# Reshaping a Nanobody Interface on a Bacterial DNA Polymerase, One Variant at a Time

The target is a DNA-directed DNA polymerase from Pseudomonadota, possibly a single domain of it. The binder is a nanobody, a one-domain antibody fragment. Every structure and every effect on binding described here is computed from models; none has been tested in the laboratory.

Target sequence: MRYVVLDTETTGLNVDDGHRVIEIGCVEIENRSLTGREYHQKINPVREVDKGAEEIHGMNAAQLKIYPKFEGIVEEFIEFIEGATLIIHNAEFDKGFLDAELTRAGKCELNEICNKIIDSLKLARELHPMKKASLDALCIRGRY

Starting binder sequence: EVQLVESGGGLVQAGGSLRLSCVASGIDLENARMAWYRQPPGNERDWVATISPRTTSYADSVKGRFTVSRDNAKNTLYLQMNSLEPEDTATYYCWDLNKEIWGQGTLVTVSS

Predicted structure:
């Protein structure tokens, strides 16, 4: 089973306010170990970055103008994640943003491209009630 | 040191063809993620095509007319441009997505 740990950065918090993805990071896992295959791309959102988001990730619109727009890298992104089980921290956030970008580029949404999406935050919360609580039980050890 | 050098630009009549080259130095082109961009006079750079080890993709304005390819033995990226239109007039650049470097560009002028 092929797993891909996926994370994004965005221009802001709410996709319905026209916020866009500015960075995608993916690492491949197979047989419970890193394969060494990675995908990393900064993306020109063609809009400003909210101050709150910039304070977190350090990127603004001027810095991002030199990178490809999403449509210029979407085929490679799809190839990397196609058929994989995605592991995403707080997956609803990243899925909402990526689905919006995929739709704008005329592509299928994440669930039609990947095998399955696992929310690592939700999984950690489910494990917490099943075991006497500790901070270690709330951290997903399978960051790997 | 990493360098990208474009060539093959020139004046061509509408409907004609031209092949651009991008010679890469210090890059393992076989495993590289590369793109072609163009900058029409007085405008911003626009994406044209992307090629990675496993994928190629094209802007809608050039699909079916342009083809990106690579020759790993010559460490050279190509852009074959067919059925050229005056709107294709631009300076064409190659770009390494991972190393984030541009070439110097090569001018293509399509006359009507």
């Amino acid at each position: 089973m092929r797993y891909v740990v996926l994370d994004t950065e965005t221009t802001g918090l709410n996709v319905d306010d026209g916020h866009r993805v500015i960075e995608i990071g993916c690492v491949e896992i197979e047989n419970r170990s890193l394969t060494g295959r990675e995908y990393h791309q900064k993306i020109n959102p063609v809009r400003e970055v909210d101050k709150g988001a910039e304070e977190i990730h350090g990127m603004n619109a001027a810095q991002l103008k030199i990178y490809p727009k999403f449509e210029g890298i979407v085929e490679e992104f799809i190839e990397f994640i196609e058929g994989a089980t995605l592991i995403i921290h707080n997956a609803e956030f990243d899925k909402g943003f990526l689905d919006a970008e995929l739709t704008r580029a005329g592509k299928c949404e994440l669930n039609e491209i990947c095998n399955k999406i696992i929310d690592s935050l939700k999984l950690a919360r489910e494990l917490h009630p099943m075991k006497k609580a500790s901070l270690d039980a709330l951290c997903i050890r399978g960051r790997y | 040191e990493v360098q990208l050098v474009e060539s093959g630009g020139g004046l061509v009549q509408a409907g004609g063809s031209l092949r651009l080259s991008c010679v890469a130095s210090g890059i393992d082109l076989e495993n590289a993620r590369m793109a072609w961009y163009r900058q029409p006079p007085g405008n911003e750079r626009d994406w044209v095509a992307t090629i990675s080890p496993r994928t190629t993709s094209y802007a809608d304005s050039v699909k079916g007319r342009f083809t990106v390819s690579r020759d790993n033995a010559k460490n050279t990226l190509y852009l074959q441009m067919n059925s050229l239109e005056p709107e294709d007039t631009a300076t064409y650049y190659c770009w390494d997505l991972n190393k984030e470097i541009w070439g110097q560009g090569t001018l293509v002028t399509v006359s009507s």

## How the starting design sits

Residues are numbered sequentially along each chain, not by an antibody scheme. In the starting model, binder Arg33 (CDR1) pairs its charge with target Glu76 and hydrogen-bonds to Gln41. CDR2 lies along the acidic helix containing Glu75, Glu76 and Glu79, while CDR3 meets the loop around Tyr67 and Pro68. Framework residues Tyr37 and Trp47 add contacts at the edge.

Each variant below carries two substitutions and is compared with the running best.

## Arg33→Pro and Thr55→Val

Arg33 makes the contacts just described, and Thr55 in CDR2 rests against target Glu75 and Glu79. What happens when both become nonpolar?

Arg33→Pro with Thr55→Val: a much worse binder, by prediction. The starting design stays the running best. Neither new side chain has a dependable modeled position. Proline cannot replace arginine's charge opposite Glu76, a likely contributor to the loss.

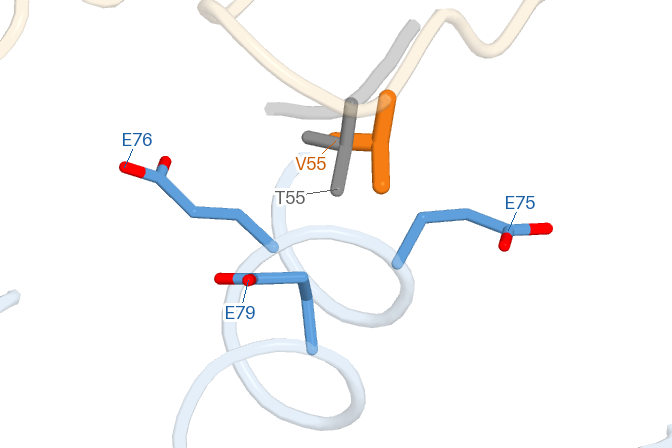
Binder Thr55→Val near target Glu75, Glu76 and Glu79, with the old side chain gray, the new one orange and target residues blue. Each close-up shows one of several predicted models, with close polar atoms joined by dashes; the text follows the consensus of the predictions, so the two can differ.

## Thr50→Val and Arg54→His

In CDR2, Thr50 hydrogen-bonds to the backbone of target Gly72. Arg54 forms a salt bridge with Glu79 but also sits near the like-charged Arg37.

Computed Thr50→Val with Arg54→His vs. the running best: the outcome is positive for binding, and both substitutions carry forward. Val50 now contacts Pro68 and Gly72, and His54 keeps touching Glu79 without the salt bridge. Tyr37 gains contacts with Ile66 and Tyr67, while Ser57 shifts from Glu75 to Gly72. Valine's nonpolar surface probably suits Pro68, though the pair cannot be separated.

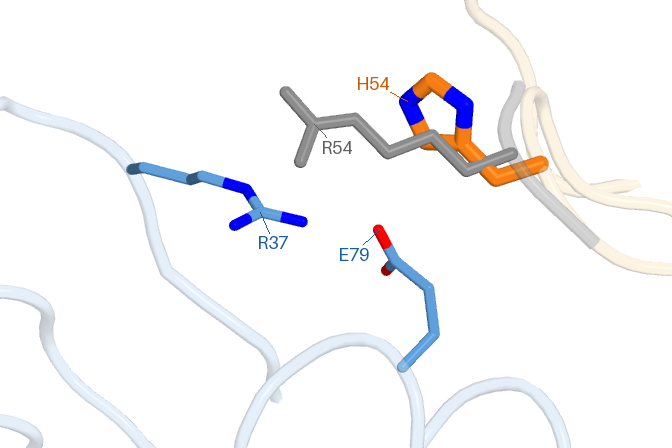
Binder Arg54→His beside target Arg37 and Glu79.

## Thr55→Arg and Leu97→Phe

In the running best, Thr55 touches Glu75, Glu76 and Glu79, and Leu97 in CDR3 lies against Pro68. Arginine brings charge toward the acids; phenylalanine brings an aromatic ring.

Once Thr55→Arg and Leu97→Phe are introduced, the binder becomes, in the modeled comparison, a far weaker binder, so neither is kept. The model places neither new side chain reliably. Both are larger than the originals, so crowding is possible.

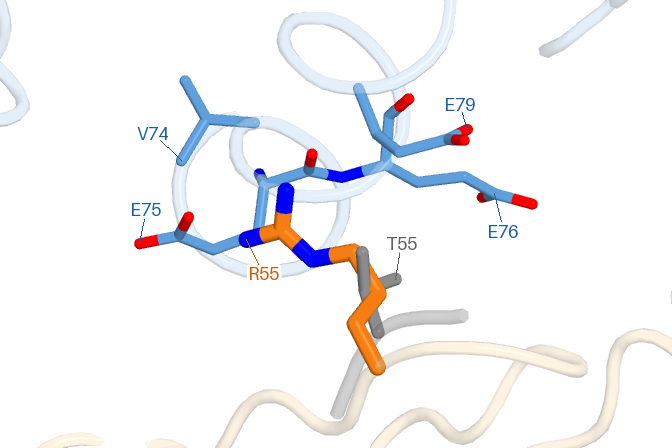
Binder Thr55→Arg laid onto the earlier design's pose, near target Val74, Glu75, Glu76 and Glu79.

## His54→Asn and Ser57→His

His54 touches Glu79, and Ser57, also in CDR2, rests on Gly72. Both replacements are polar.

Flagging His54→Asn with Ser57→His — probably much looser than the running best, which stands. Yet the modeled contacts look richer: Asn54 hydrogen-bonds to Glu79, His57 to the backbone of Glu71, and Arg33 to the backbone of His40. These contacts do not explain the loss.

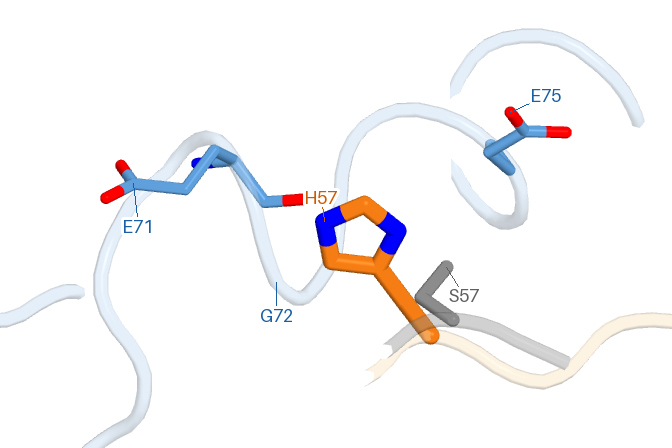
Binder Ser57→His near target Glu71, Gly72 and Glu75.

## Val50→His and Ser57→Thr

Val50 contacts Pro68 and Gly72; Ser57 sits on Gly72. One substitution adds a polar ring, the other a single methyl group.

If Val50→His and Ser57→Thr are tested together, they are expected to come out far behind the running best, and they are dropped. His50 hydrogen-bonds to the Gly72 backbone but loses Pro68. Elsewhere, Asp46 loses its salt bridge with Lys69, Trp47 its contact with Lys69, and Thr55 its contact with Glu79. Giving up nonpolar contact at position 50 may contribute.

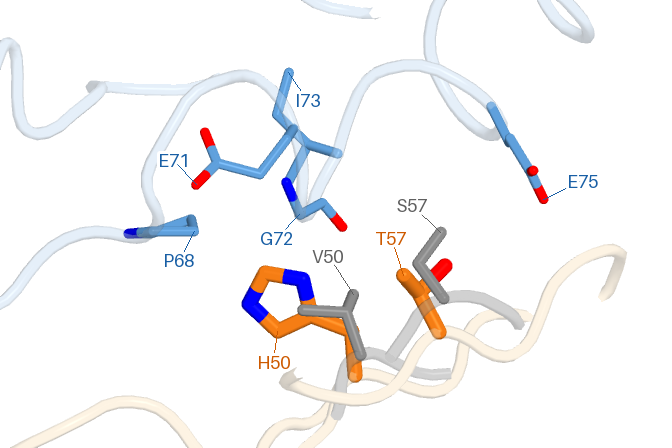
Binder Val50→His and Ser57→Thr near target Pro68, Glu71, Gly72, Ile73 and Glu75.

## Val50→Asn and Ser57→Arg

The same two positions now receive a polar amide and a long, positively charged chain.

When Val50→Asn and Ser57→Arg are introduced, the complex with the target is predicted to be much weaker, and the running best is unchanged. Neither side chain settles convincingly in the model. Asparagine is a poor substitute for valine's nonpolar surface, which may be part of the reason.

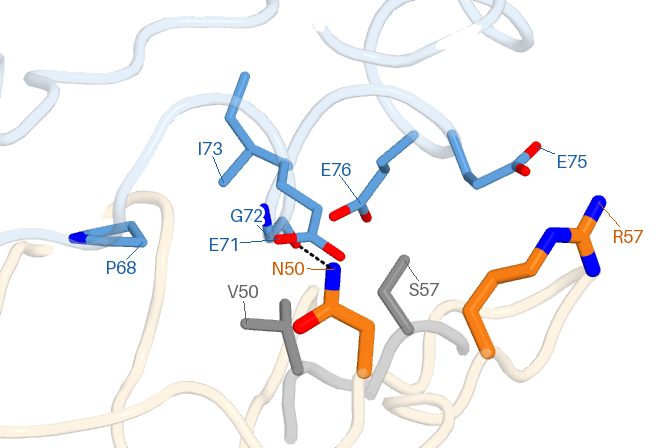
Binder Ser57→Arg and Val50→Asn near target Pro68, Glu71, Gly72, Ile73, Glu75 and Glu76.

## His54→Ala and Thr55→Asn

His54 touches Glu79, and Thr55 spans Glu75, Glu76 and Glu79. This variant trims one side chain and makes its neighbor an amide.

His54→Ala with Thr55→Asn: a much worse binder, according to the model, and not adopted. Ala54 still reaches Glu79, but Asn55 keeps only Glu75. The reduced contact with the acidic helix is a plausible cause.

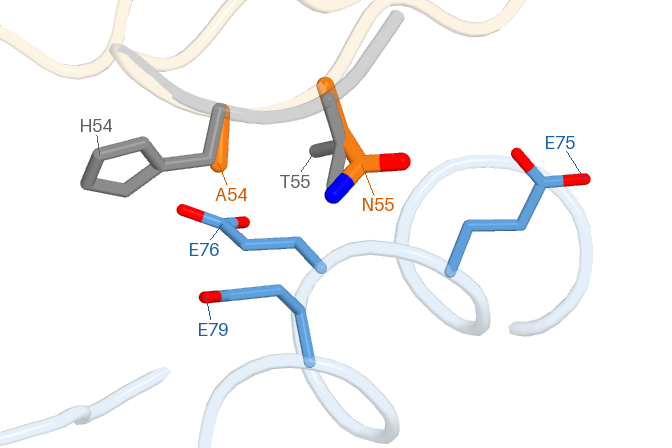
Binder Thr55→Asn and His54→Ala near target Glu75, Glu76 and Glu79.

## Ser52→Val and Ser57→Trp

Ser52 in CDR2 touches Glu76, and Ser57 touches Gly72. Valine removes a hydroxyl; tryptophan replaces a tiny side chain with the largest one.

Computed Ser52→Val with Ser57→Trp vs. the running best: the outcome is strongly negative for binding, and both serines remain. Neither replacement has a trustworthy placement. Tryptophan's bulk may be hard to fit where serine sat.

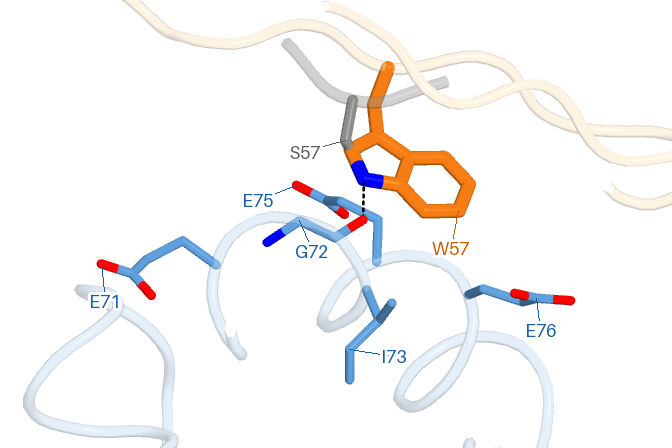
Binder Ser57→Trp near target Glu71, Gly72, Ile73, Glu75 and Glu76.

## His54→Arg and Thr55→Lys

Here two positive side chains replace His54 and Thr55, both facing acidic residues.

Once His54→Arg and Thr55→Lys are introduced, the binder becomes a weaker binder, by prediction, and the running best holds. Arg54 regains the Glu79 salt bridge and its closeness to Arg37; Lys55 keeps Glu75 and Glu79 but loses Glu76. Arg33 also gains a hydrogen bond to the His40 backbone. The contacts do not clearly account for the loss, but added positive charge is evidently no guarantee.

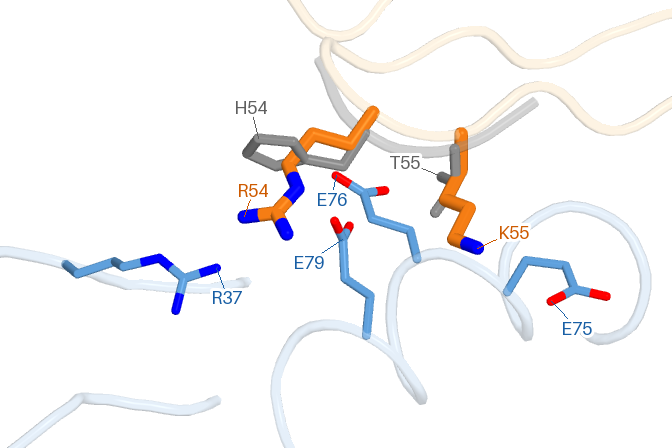
Binder Thr55→Lys and His54→Arg near target Arg37, Glu75, Glu76 and Glu79.

## Arg33→Lys and Glu100→Asp

Arg33 bonds with Gln41 and Glu76, while Glu100 in CDR3 hydrogen-bonds to Tyr67. Both substitutions preserve charge.

Flagging Arg33→Lys with Glu100→Asp — probably far looser than the running best, so both originals stay. Neither new side chain is placed with confidence. Since charge is conserved, the altered size and shape of the side chains may matter.

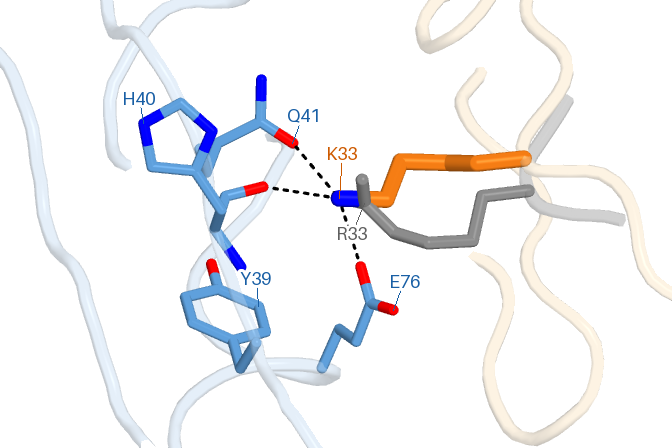
Binder Arg33→Lys near target Tyr39, His40, Gln41 and Glu76.

## Arg33→Thr and Thr55→Asn

Arg33 is tested again, now with a short, neutral replacement, alongside asparagine at position 55.

If Arg33→Thr and Thr55→Asn are tested, they are expected to come out far behind the running best, which is retained. The model gives no reliable position for either. Threonine cannot form arginine's salt bridge with Glu76, a likely factor.

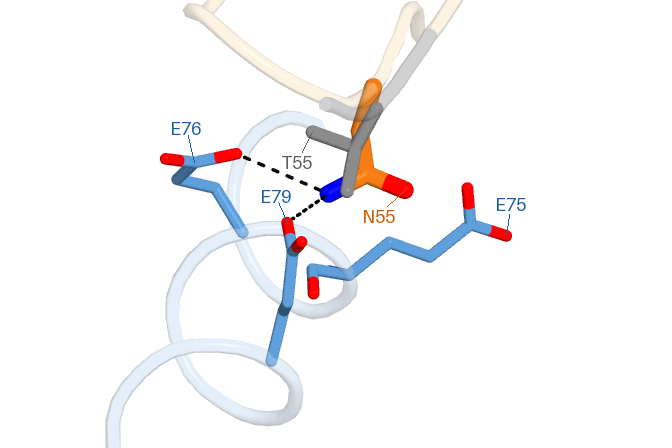
Binder Thr55→Asn near target Glu75, Glu76 and Glu79.

## Trp95→Ile and Asn98→Thr

In CDR3, Trp95 lies against Ile66, and Asn98 only grazes His40.

When Trp95→Ile and Asn98→Thr are introduced, the complex with the target is predicted to be weaker, and neither is kept. Both new residues lack lasting target contact. Losing tryptophan's broad aromatic surface is the likelier culprit.

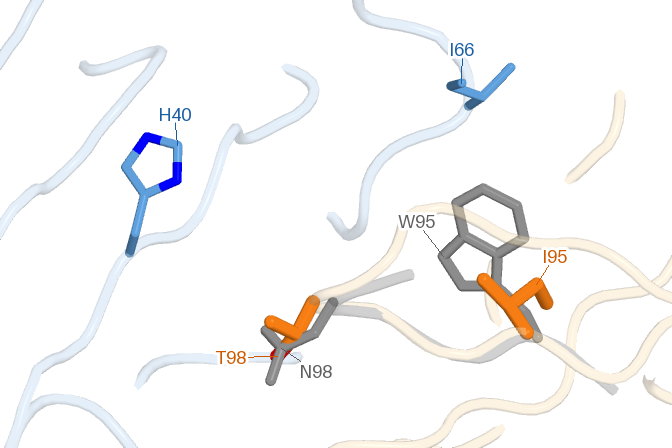
Binder Trp95→Ile and Asn98→Thr near target His40 and Ile66.

## Ser52→Thr and His54→Lys

Ser52 touches Glu76, and His54 touches Glu79. Threonine adds a methyl group; lysine adds a flexible positive charge.

Ser52→Thr with His54→Lys: a better binder, by prediction, and both join the running best. Thr52 keeps contact with Glu76. Lys54 forms a salt bridge with Glu79 despite nearby Arg37, while Leu97 loses its firm contact with Pro68. The new charge pairing probably helps, though arginine made it too.

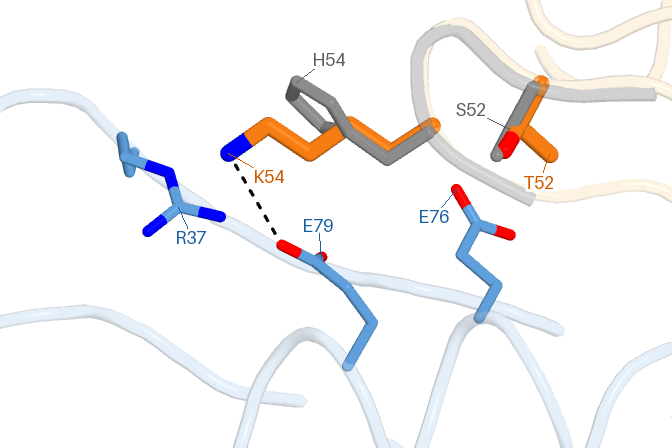
Binder His54→Lys and Ser52→Thr near target Arg37, Glu76 and Glu79.

## Tyr58→Leu and Leu97→Met

Tyr58, in CDR2, has no lasting target contact, and Leu97 now only brushes Gln41 and Pro68.

Computed Tyr58→Leu with Leu97→Met vs. the running best: the outcome is positive for binding, and both are carried forward. Leu58 still makes no lasting contact. Met97 adds a light touch on Ile73, and Trp95 gains contact with Tyr67. Methionine's flexible nonpolar chain may suit this spot.

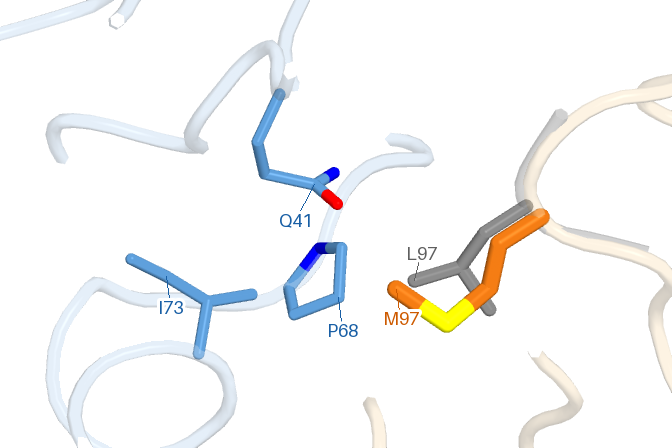
Binder Leu97→Met near target Gln41, Pro68 and Ile73.

## Thr52→Asn and Ser57→Thr

Thr52 touches Glu76, and Ser57 sits on Gly72.

Once Thr52→Asn and Ser57→Thr are introduced, the binder becomes a weaker binder in the modeled comparison, and both are set aside. Asn52 gains a hydrogen bond to Glu76 and Val50 touches Gly72, but Thr57 only skims Glu71, Gly72 and Glu75. The looser fit at position 57 may outweigh the gains.

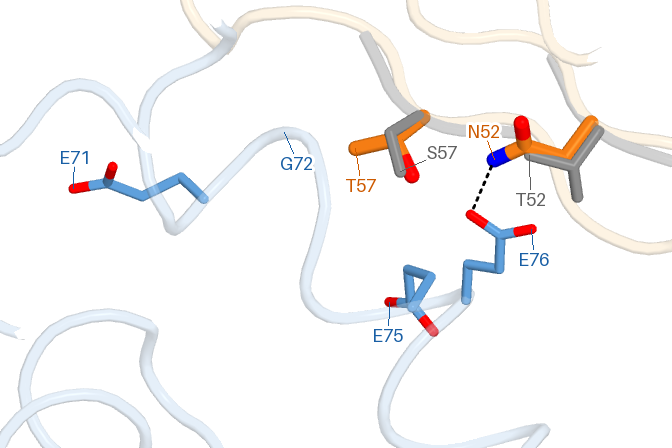
Binder Ser57→Thr and Thr52→Asn near target Glu71, Gly72, Glu75 and Glu76.

## The resulting design

The overall best carries Thr50→Val, Ser52→Thr, Arg54→Lys, Tyr58→Leu and Leu97→Met, and is predicted to bind far better than the start.

Final binder sequence: EVQLVESGGGLVQAGGSLRLSCVASGIDLENARMAWYRQPPGNERDWVAVITPKTTSLADSVKGRFTVSRDNAKNTLYLQMNSLEPEDTATYYCWDMNKEIWGQGTLVTVSS

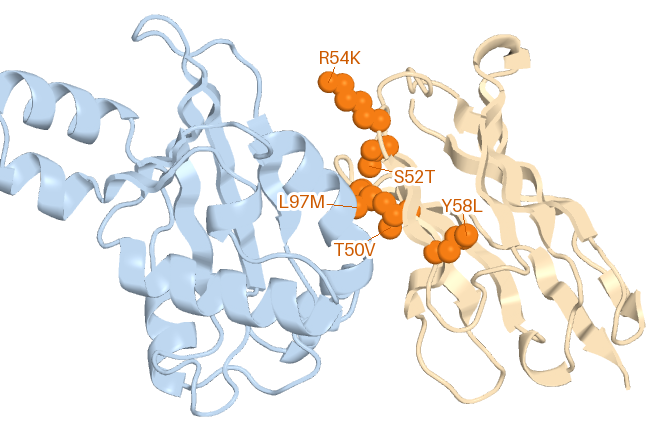
The whole final complex, with the target pale blue, the binder pale orange and side chains that differ from the start shown as orange spheres.

## What this target wants from a binder

Because substitutions always arrive in pairs, these lessons describe what the predictions favor, not proven single effects.

Opposite Gln41 and Glu76, they favor arginine at position 33: proline, lysine and threonine all appear in much weaker variants. Along the acidic helix, they favor threonine at 52, lysine at 54 and the original threonine at 55. Position 54 shows that charge alone is not enough, since arginine makes the same salt bridge with Glu79 yet appears in a losing variant.

Near Gly72, the predictions favor small serine at 57; every replacement tried there accompanies a loss. Valine at 50 is preferred over polar histidine or asparagine. Around Ile66, Tyr67 and Pro68, they favor tryptophan at 95, flexible methionine at 97 and glutamate at 100, though the evidence at 100 rests on one paired variant.

The framework also contributes: Tyr37 meets Ile66, Glu44 pairs with Lys65, Asp46 pairs with Lys69, and Trp47 spans Pro68 to Gly72. These residues are never varied, so their importance is inferred from contacts alone. The main things to avoid are bulk at 57, loss of arginine at 33, and assuming that an extra hydrogen bond or charge must improve binding.